Side chains at the interface of a minibinder and a PWI domain

The surface covered by this binder was a largely hydrophobic patch on a PWI domain-containing protein from Elsinoe. Leucine, valine, methionine and phenylalanine from the target's helices lay beside a loop bearing another phenylalanine and an aspartate. The binder, 88 residues long, met this patch with its first and third helices.

Target sequence: MPPIITSVDQKLLRDTKFPAEFSRKVDTGKINVPVIKNWAAAEVSKLLGFEDDVVIGMLFDLLEGDKHPNIKVLQLQLTGFLGDDAKCFCQQLWNLCLSAQDSETGVPQQLLEAKKAELRQERV

Starting binder sequence: MSKERRKLMGLIKLHFQVGLQILGKVAEKKNLSPETYAKYANELLEIAEEAIEALIKAEEEDLKKVYDFYVKKFKEFEEFLLEIADSN

Folding the sequences together gives this model.
């Protein structure tokens, strides 16, 4: 579901300092979107304290709605109910997307290393 | 006002916006009159306003229960709207 941008929201976009990496483009055709969706849904639900289908839908619409998602708009939308947590979440999400598009598998390196560490522990 | 109360009130506003988006799609598909559109939009607004008032008045321990009740009301109205979209 694409966000609606008003003139006030456009002013907030201009006046907000965003991390430099938010200006880098992510091509969703180069990333494993299902892996990132799974992480995003789990992480936002952790921050909310429960699962909310409208919030999860907002995240999925971002990742599936455009070839080049607009993370700055997502952060502004999430701030309405996550407050300061929205910035950290969006930085994590974007860094995962950027890592994923640089990988051969489309899987963020951070998540791949976490999975490898988990599997090593399970071998007892 | 607590962080939890503000968070849930913010989420009610998001649910209202989603309800309006669903209404807009239904209105376009079924060519709803401006009067009928305004009626349904007002029903969504009333749910949101009642939810906000209830969240302001609720005890901290009841906030999630109040929120869940009104999320259910949004979903029920949205199901009604989608049934209109599927009717002839």
């Amino acid at each position: 579901m694409p966000p609606i941008i008003t003139s006030v929201d456009q002013k907030l976009l201009r006046d907000t300092k965003f991390p430099a990496e938010f200006s880098r483009k992510v091509d969703t055709g180069k990333i494993n979107v299902p892996v990132i969706k799974n992480w995003a849904a789990a992480e936002v639900s952790k921050l909310l304290g429960f699962e909310d289908d409208v919030v999860i839908g907002m995240l999925f619409d971002l990742l599936e709605g455009d070839k080049h998602p607009n993370i700055k708009v997502l952060q502004l939308q999430l701030t309405g109910f996550l407050g300061d947590d929205a910035k950290c979440f969006c930085q994590q999400l974007w860094n995962l997307c950027l890592s994923a598009q640089d990988s051969e598998t489309g899987v963020p390196q951070q998540l791949l290393e976490a999975k490898k560490a988990e599997l090593r522990q399970e071998r007892v | 006002m607590s962080k939890e109360r503000r968070k849930l009130m913010g989420l009610i506003k998001l649910h209202f916006q989603v309800g309006l988006q669903i209404l807009g799609k239904v209105a376009e598909k079924k060519n709803l009159s401006p009067e009928t559109y305004a009626k349904y939009a007002n029903e969504l607004l009333e749910i949101a306003e009642e939810a906000i008032e209830a969240l302001i008045k609720a005890e901290e321990e009841d906030l999630k229960k109040v929120y869940d009740f009104y999320v259910k009301k949004f979903k029920e109205f949205e199901e009604f709207l989608l049934e209109i979209a599927d009717s002839n």

All structures and effects of sequence changes described here were computed, and none was measured. Each trial made one or two swaps in the binder, starting from the best design so far.

1. With tryptophan in place of His15, the binder was predicted to hold the target far less firmly. Both side chains, in the first helix, hydrogen-bonded to target Asp52 and lay against target Val54. Binder Lys7, however, left target Leu48 and moved its backbone hydrogen bond to target Leu47. The larger ring may have disturbed the seating of the helix, and histidine stayed.

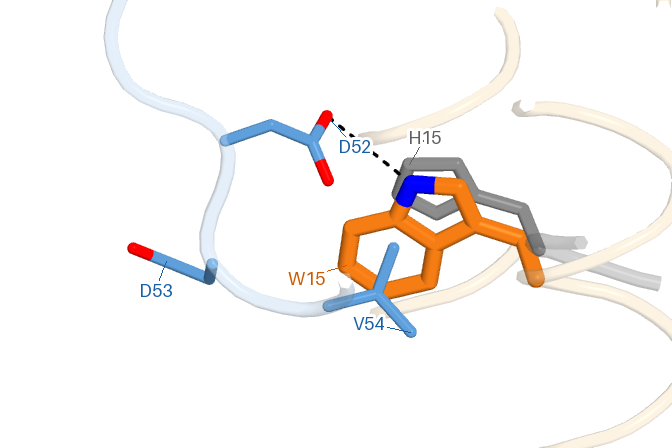
Tryptophan in place of His15 near target Asp52, Asp53 and Val54, with the old side chain gray, the new one orange and target residues blue. Here and below, any dashes link polar atoms that lie close in one sampled model; some don't hold up in repeat predictions, and the text doesn't count them.

2. Isoleucine in place of Met9, with phenylalanine in place of Leu14, was a predicted winner for binding. Position 9 made no lasting target contact in either form. Phe14, like the leucine, nestled among target Val54, Val55, Met58 and Phe81. An aromatic ring suits such nonpolar neighbors, but the pairing left the source of the gain open. Both swaps were carried forward.

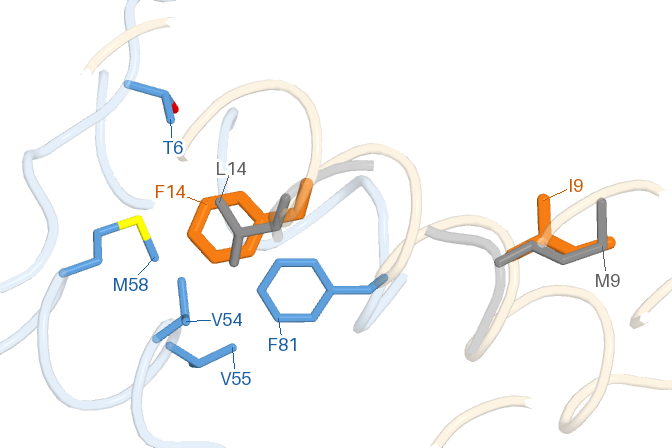
Phenylalanine in place of Leu14 and isoleucine in place of Met9, with target Thr6, Val54, Val55, Met58 and Phe81.

3. With methionine in place of Lys7 and lysine in place of Gln17, modelled binding came out stronger. Lys7 had hydrogen-bonded to the backbone of target Leu48, whereas Met7 rested against target Leu48 and Phe81, plausibly a good setting for a flexible, uncharged chain. Binder Lys3 also gained a salt bridge to target Asp85. Position 17 stayed clear of the target. The two swaps were kept, their separate effects unknown.

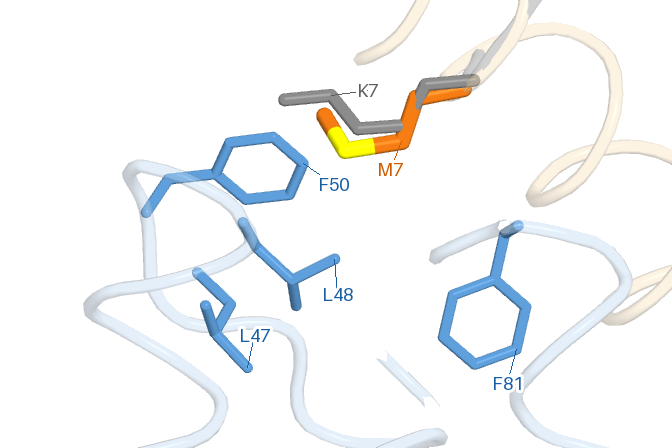
Methionine in place of Lys7, with target Leu47, Leu48, Phe50 and Phe81.

4. Threonine in place of Glu78 raised the predicted affinity. Neither residue, in the third helix, kept any contact with the target, so the contacts did not explain the gain. Thr78 joined the best design so far.

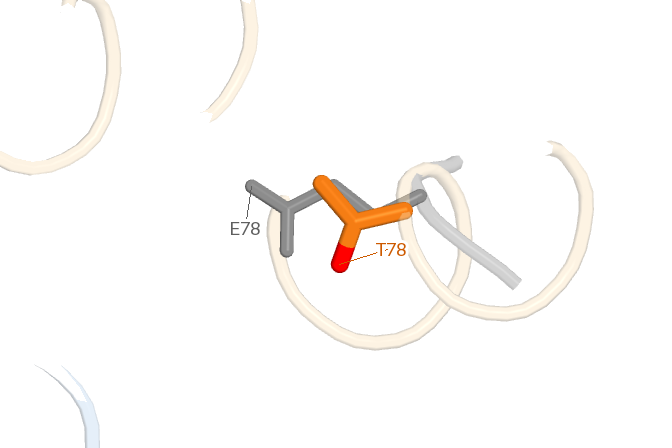
Threonine in place of Glu78, with no target residue near enough to draw.

5. Carrying lysine in place of Phe80 and glycine in place of Ala85, the binder was expected to bind about as well as the best design so far. Both third-helix positions lay away from the interface before and after, which may explain the tolerance. Neither swap was adopted.

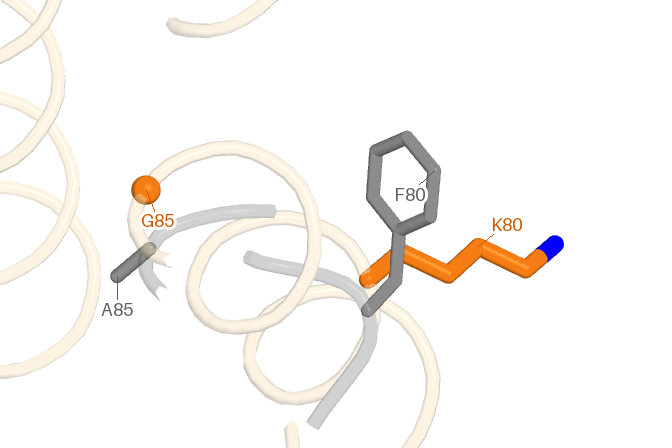
Lysine in place of Phe80 and glycine in place of Ala85, with no target residue in range.

6. With histidine in place of Gly10 and isoleucine in place of Val18, the modelled binder held the target much less firmly. Gly10 had only grazed target Gly80 and Phe81, while His10 pressed against them. Ile18 kept the contact with target Val54, but binder Lys3 lost its salt bridge to target Asp85. Added bulk at either position may have crowded a close fit, and the pair was dropped.

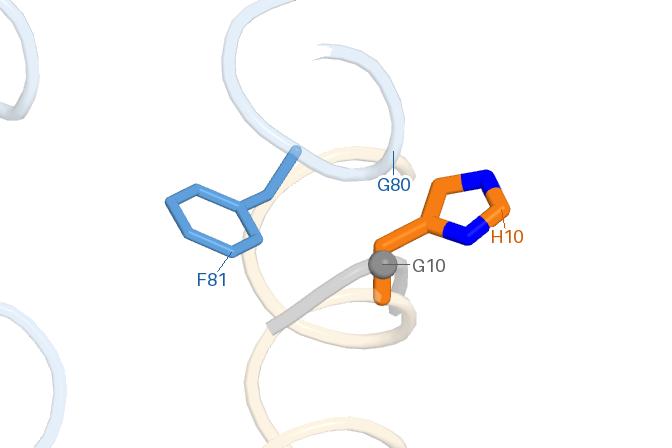
Histidine in place of Gly10, with target Gly80 and Phe81.

7. Glycine in place of Lys64 was a heavy loser for predicted binding. From the third helix, the lysine had leaned on target Phe50, as its long hydrocarbon stem allows. Glycine gave up that contact and the binder shifted on the target. The lost packing was a likely cause, although glycine also tends to loosen helices. Lys64 remained.

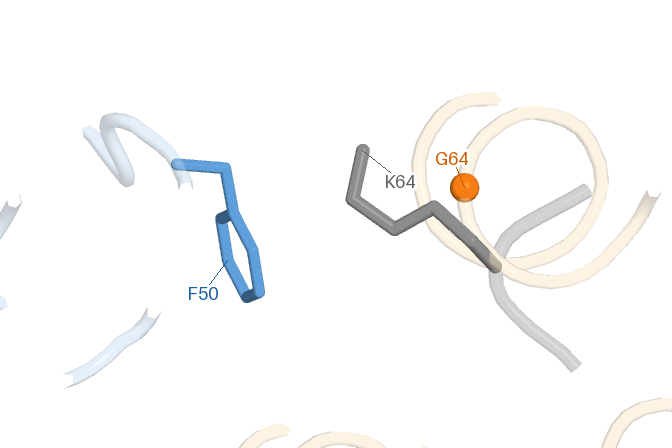
Glycine in place of Lys64, with target Phe50.

8. With phenylalanine in place of Met7 and tyrosine in place of Leu8, computed binding came out far weaker. Met7 had covered target Leu48 and Phe81, and Leu8 had met target Phe50. The variant could not be placed reliably, so its contacts were unknown. Rigid rings may have fitted poorly where aliphatic chains had served, and both were rejected.

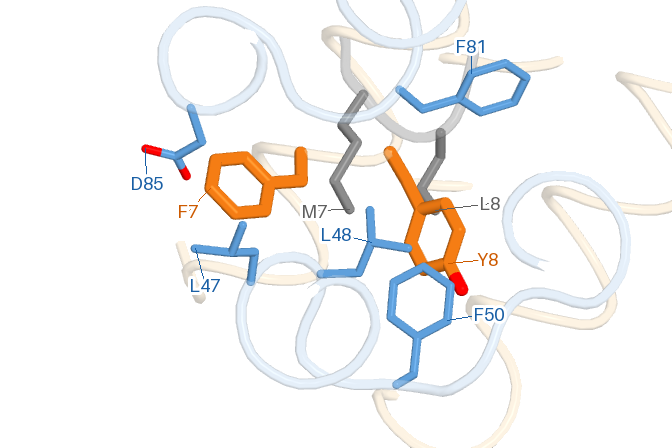
Phenylalanine in place of Met7 and tyrosine in place of Leu8, with target Leu47, Leu48, Phe50, Phe81 and Asp85.

9. Methionine in place of Gly10, with arginine in place of Lys64, lowered the predicted affinity. Arg64 preserved the contact with target Phe50, and Met10 lay more fully against target Gly80 and Phe81 than glycine had. As with His10, the salt bridge from binder Lys3 to target Asp85 disappeared. Crowding at position 10 was thus a suspect, though arginine was not cleared. Neither swap was kept.

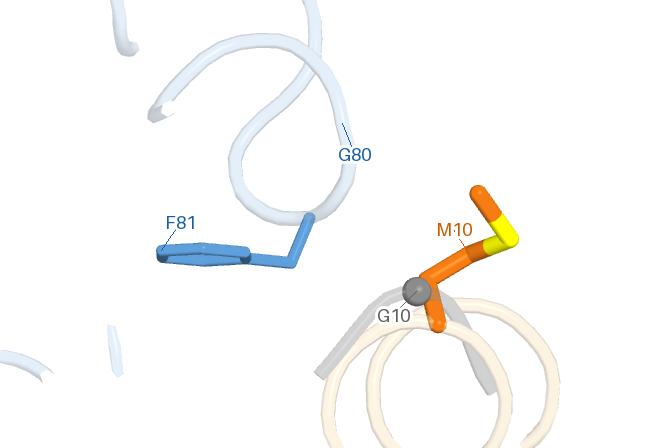
Methionine in place of Gly10, with target Gly80 and Phe81.

10. Carrying phenylalanine in place of Leu11 and asparagine in place of Lys25, the binder was predicted to bind far worse. Leu11 had sat among target Leu48, Phe50 and Phe81, while Lys25, farther along the first helix, had reached target Met1. No trustworthy arrangement emerged for the variant. The ring may have overfilled the leucine's space, but the shorter asparagine could also have contributed. The earlier residues stayed.

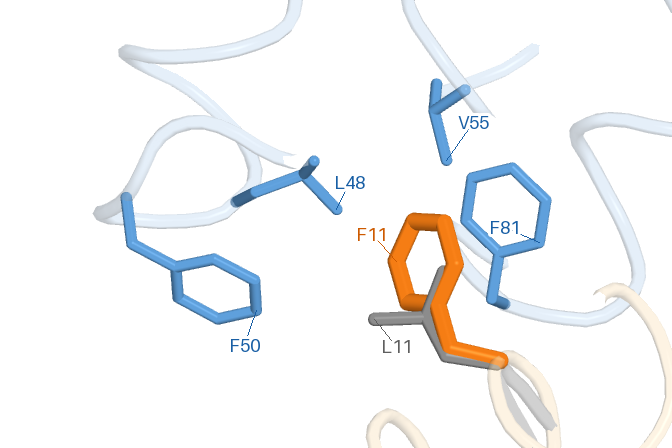
Phenylalanine in place of Leu11, with the variant overlaid on the earlier pose beside target Leu48, Phe50, Val55 and Phe81.

11. With alanine in place of Gly10 and serine in place of Lys64, the binder was expected to hold the target less firmly. Ala10 made firmer contact with target Phe81 than glycine had, but Ser64 fell short of target Phe50, and binder Leu11 parted from target Leu48. The result agreed with a need for length at position 64, little room at position 10, or both. The swaps were discarded.

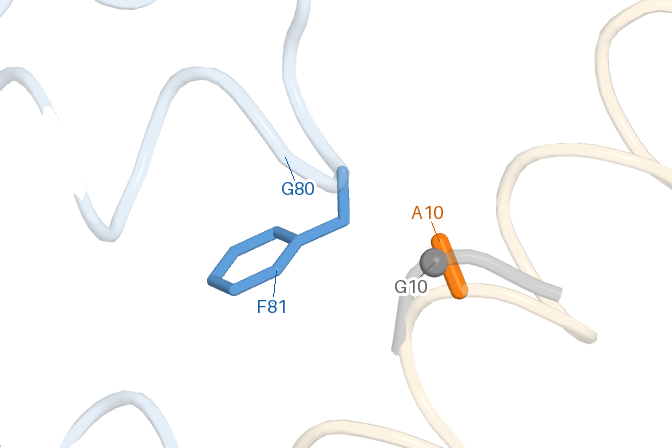
Alanine in place of Gly10, with target Gly80 and Phe81.

12. Alanine in place of Val18, with proline in place of Lys75, was a large predicted loss for binding. Val18 had touched target Val54, whereas Lys75 had no stable partner on the target in the best design so far. The variant's position was uncertain. Alanine offers less nonpolar surface, and proline could have broken the third helix, so either might have been responsible. Neither was retained.

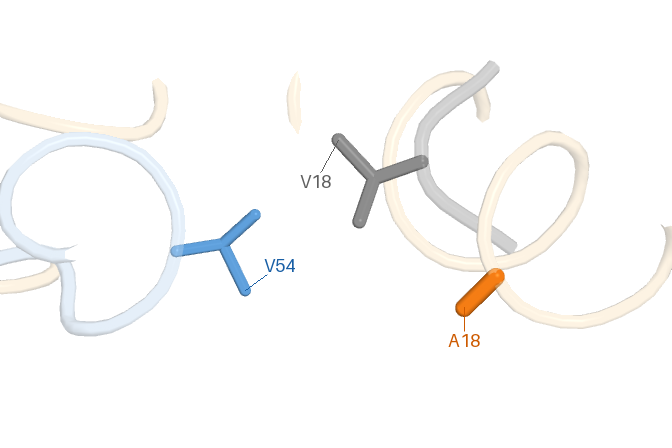
Alanine in place of Val18, with the variant overlaid on the earlier pose beside target Val54.

13. With tyrosine in place of Met7 and phenylalanine in place of Leu11, modelled binding came out much weaker. The original residues had shared target Leu48 and Phe81, with Leu11 also reaching target Phe50. Again no dependable placement was found. Together with trials 8 and 10, this suggested that aromatic bulk suited this stretch poorly, although no ring was tested there alone. The pair was set aside.

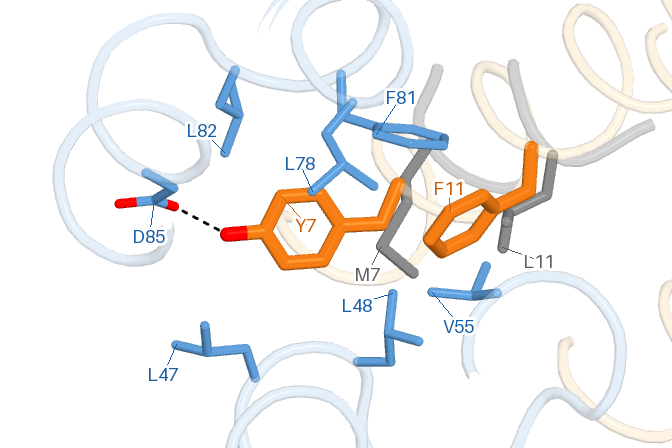
Tyrosine in place of Met7 and phenylalanine in place of Leu11, with target Leu47, Leu48, Val55, Leu78, Phe81, Leu82 and Asp85.

14. Threonine in place of Leu11, with glutamine in place of Lys75, sharply lowered the computed affinity. The variant's docking was unresolved. Because Lys75 had been off the interface, the likelier cause was a short, polar threonine facing target Leu48, Phe50 and Phe81. Position 11 appeared to need leucine's size as well as its nonpolar character. Both swaps were dropped.

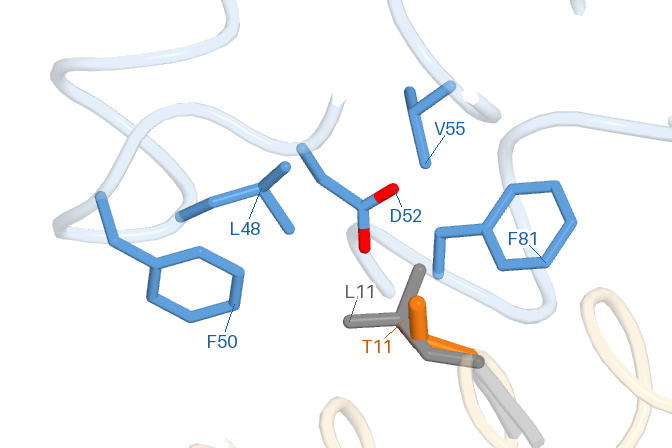
Threonine in place of Leu11, with target Leu48, Phe50, Asp52, Val55 and Phe81.

15. Carrying leucine in place of Phe14, the binder was predicted to bind much like the best design so far. This reversal preserved the contacts with target Val54, Val55, Met58 and Phe81. The site evidently accepted either hydrophobic residue, which cautioned against crediting phenylalanine alone for the gain in trial 2. Phe14 stayed.

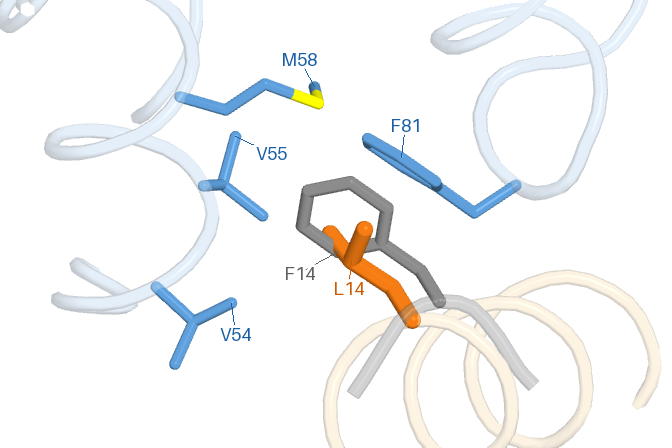
Leucine in place of Phe14, with target Val54, Val55, Met58 and Phe81.

16. With alanine in place of both Met7 and Val18, the modelled binder held the target far less firmly. Ala7 lost target Leu48 and only brushed target Phe81, and Ala18 scarcely reached target Val54. Methyl groups were probably too short to maintain the hydrophobic contact at one or both sites. The longer residues were retained.

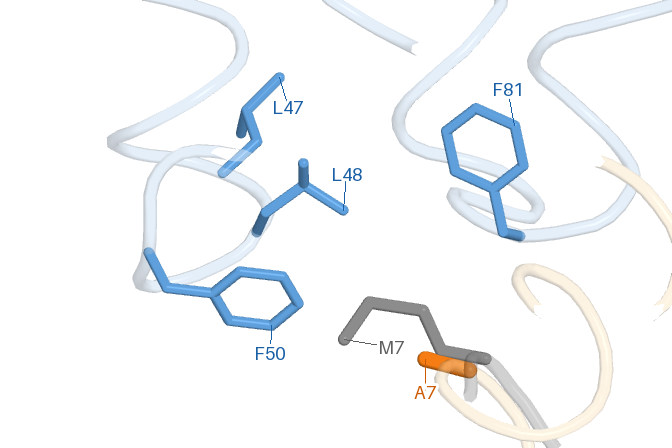
Alanine in place of Met7, with target Leu47, Leu48, Phe50 and Phe81.

17. Arginine in place of Met7, with lysine in place of Gln21, was a predicted loser for binding. Arg7 hydrogen-bonded to the backbones of target Leu47 and Phe81, lay against Phe81 and formed a salt bridge with target Asp85, but gave up target Leu48. Position 21 was out of contact in both forms. Polar bonds, which cost a charged group some of its surrounding water, may not have repaid the lost nonpolar contact. Neither swap was adopted.

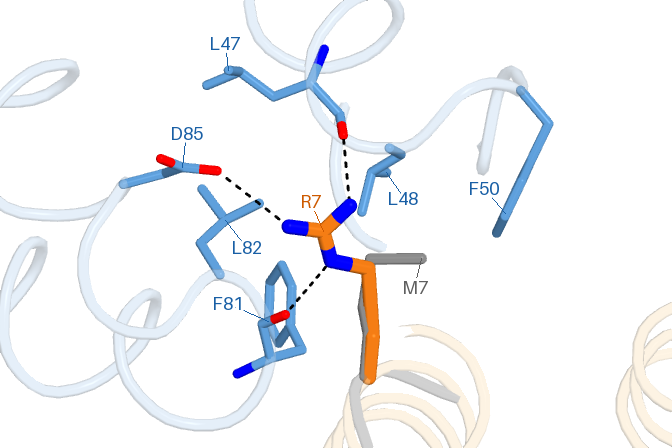
Arginine in place of Met7, with target Leu47, Leu48, Phe50, Phe81, Leu82 and Asp85.

18. With histidine in place of Leu8 and glutamate in place of Lys25, predicted binding came out far weaker. The binder took up a different position, in which His8 lacked the leucine's contact with target Phe50. Glu25 formed salt bridges with target Lys116 and Arg120, where the lysine had touched target Met1. These charge pairs apparently could not make up for the original fit, and the swaps were rejected.

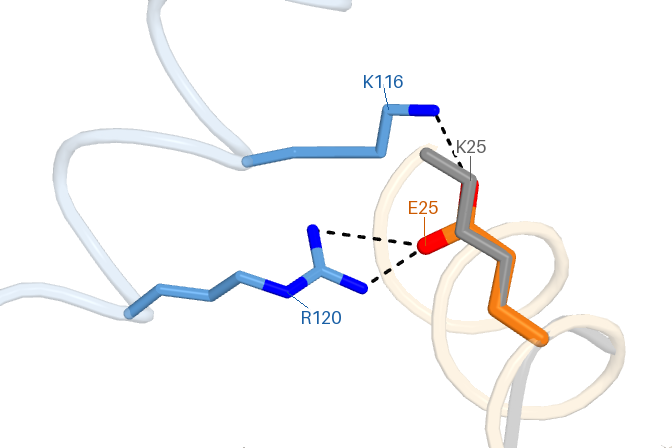
Glutamate in place of Lys25, with the old binder overlaid on the new pose beside target Lys116 and Arg120.

The best design overall was the one reached in trial 4, carrying Met7, Ile9, Phe14, Lys17 and Thr78. It was predicted to bind far better than the starting design, and its interface was modelled with confidence.

Final binder sequence: MSKERRMLIGLIKFHFKVGLQILGKVAEKKNLSPETYAKYANELLEIAEEAIEALIKAEEEDLKKVYDFYVKKFKEFTEFLLEIADSN

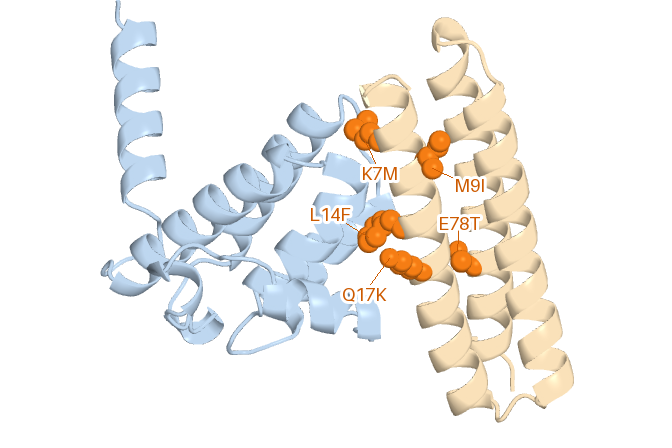
The whole final complex, with the target pale blue, the binder pale orange and side chains that differ from the start as orange spheres.

For this target, the predictions favored a closely fitted hydrophobic face on the binder's first helix. It had flexible methionine at position 7 against target Leu48 and Phe81, leucines at 8 and 11 around target Phe50, leucine or phenylalanine at 14 against target Val54, Val55, Met58 and Phe81, and valine at 18 against target Val54. From the third helix, the long Lys64 and aromatic Tyr67 also covered target Phe50. Binder His15 and Tyr67 hydrogen-bonded to target Asp52, binder Lys3 paired with target Asp85, and binder Lys25 touched target Met1, though Lys3 and Tyr67 were never varied. Threonine was preferred to glutamate at 78, for no reason visible at the interface.

The clearest swaps to avoid, each tested alone, were tryptophan at 15 and glycine at 64. Paired swaps also argued, less directly, against aromatic rings at 7, 8 and 11, arginine at 7, short side chains at 7, 11 and 18, and anything larger than glycine at 10. Throughout, the predictions favored side chains matched to the available space over added bulk or extra polar bonds.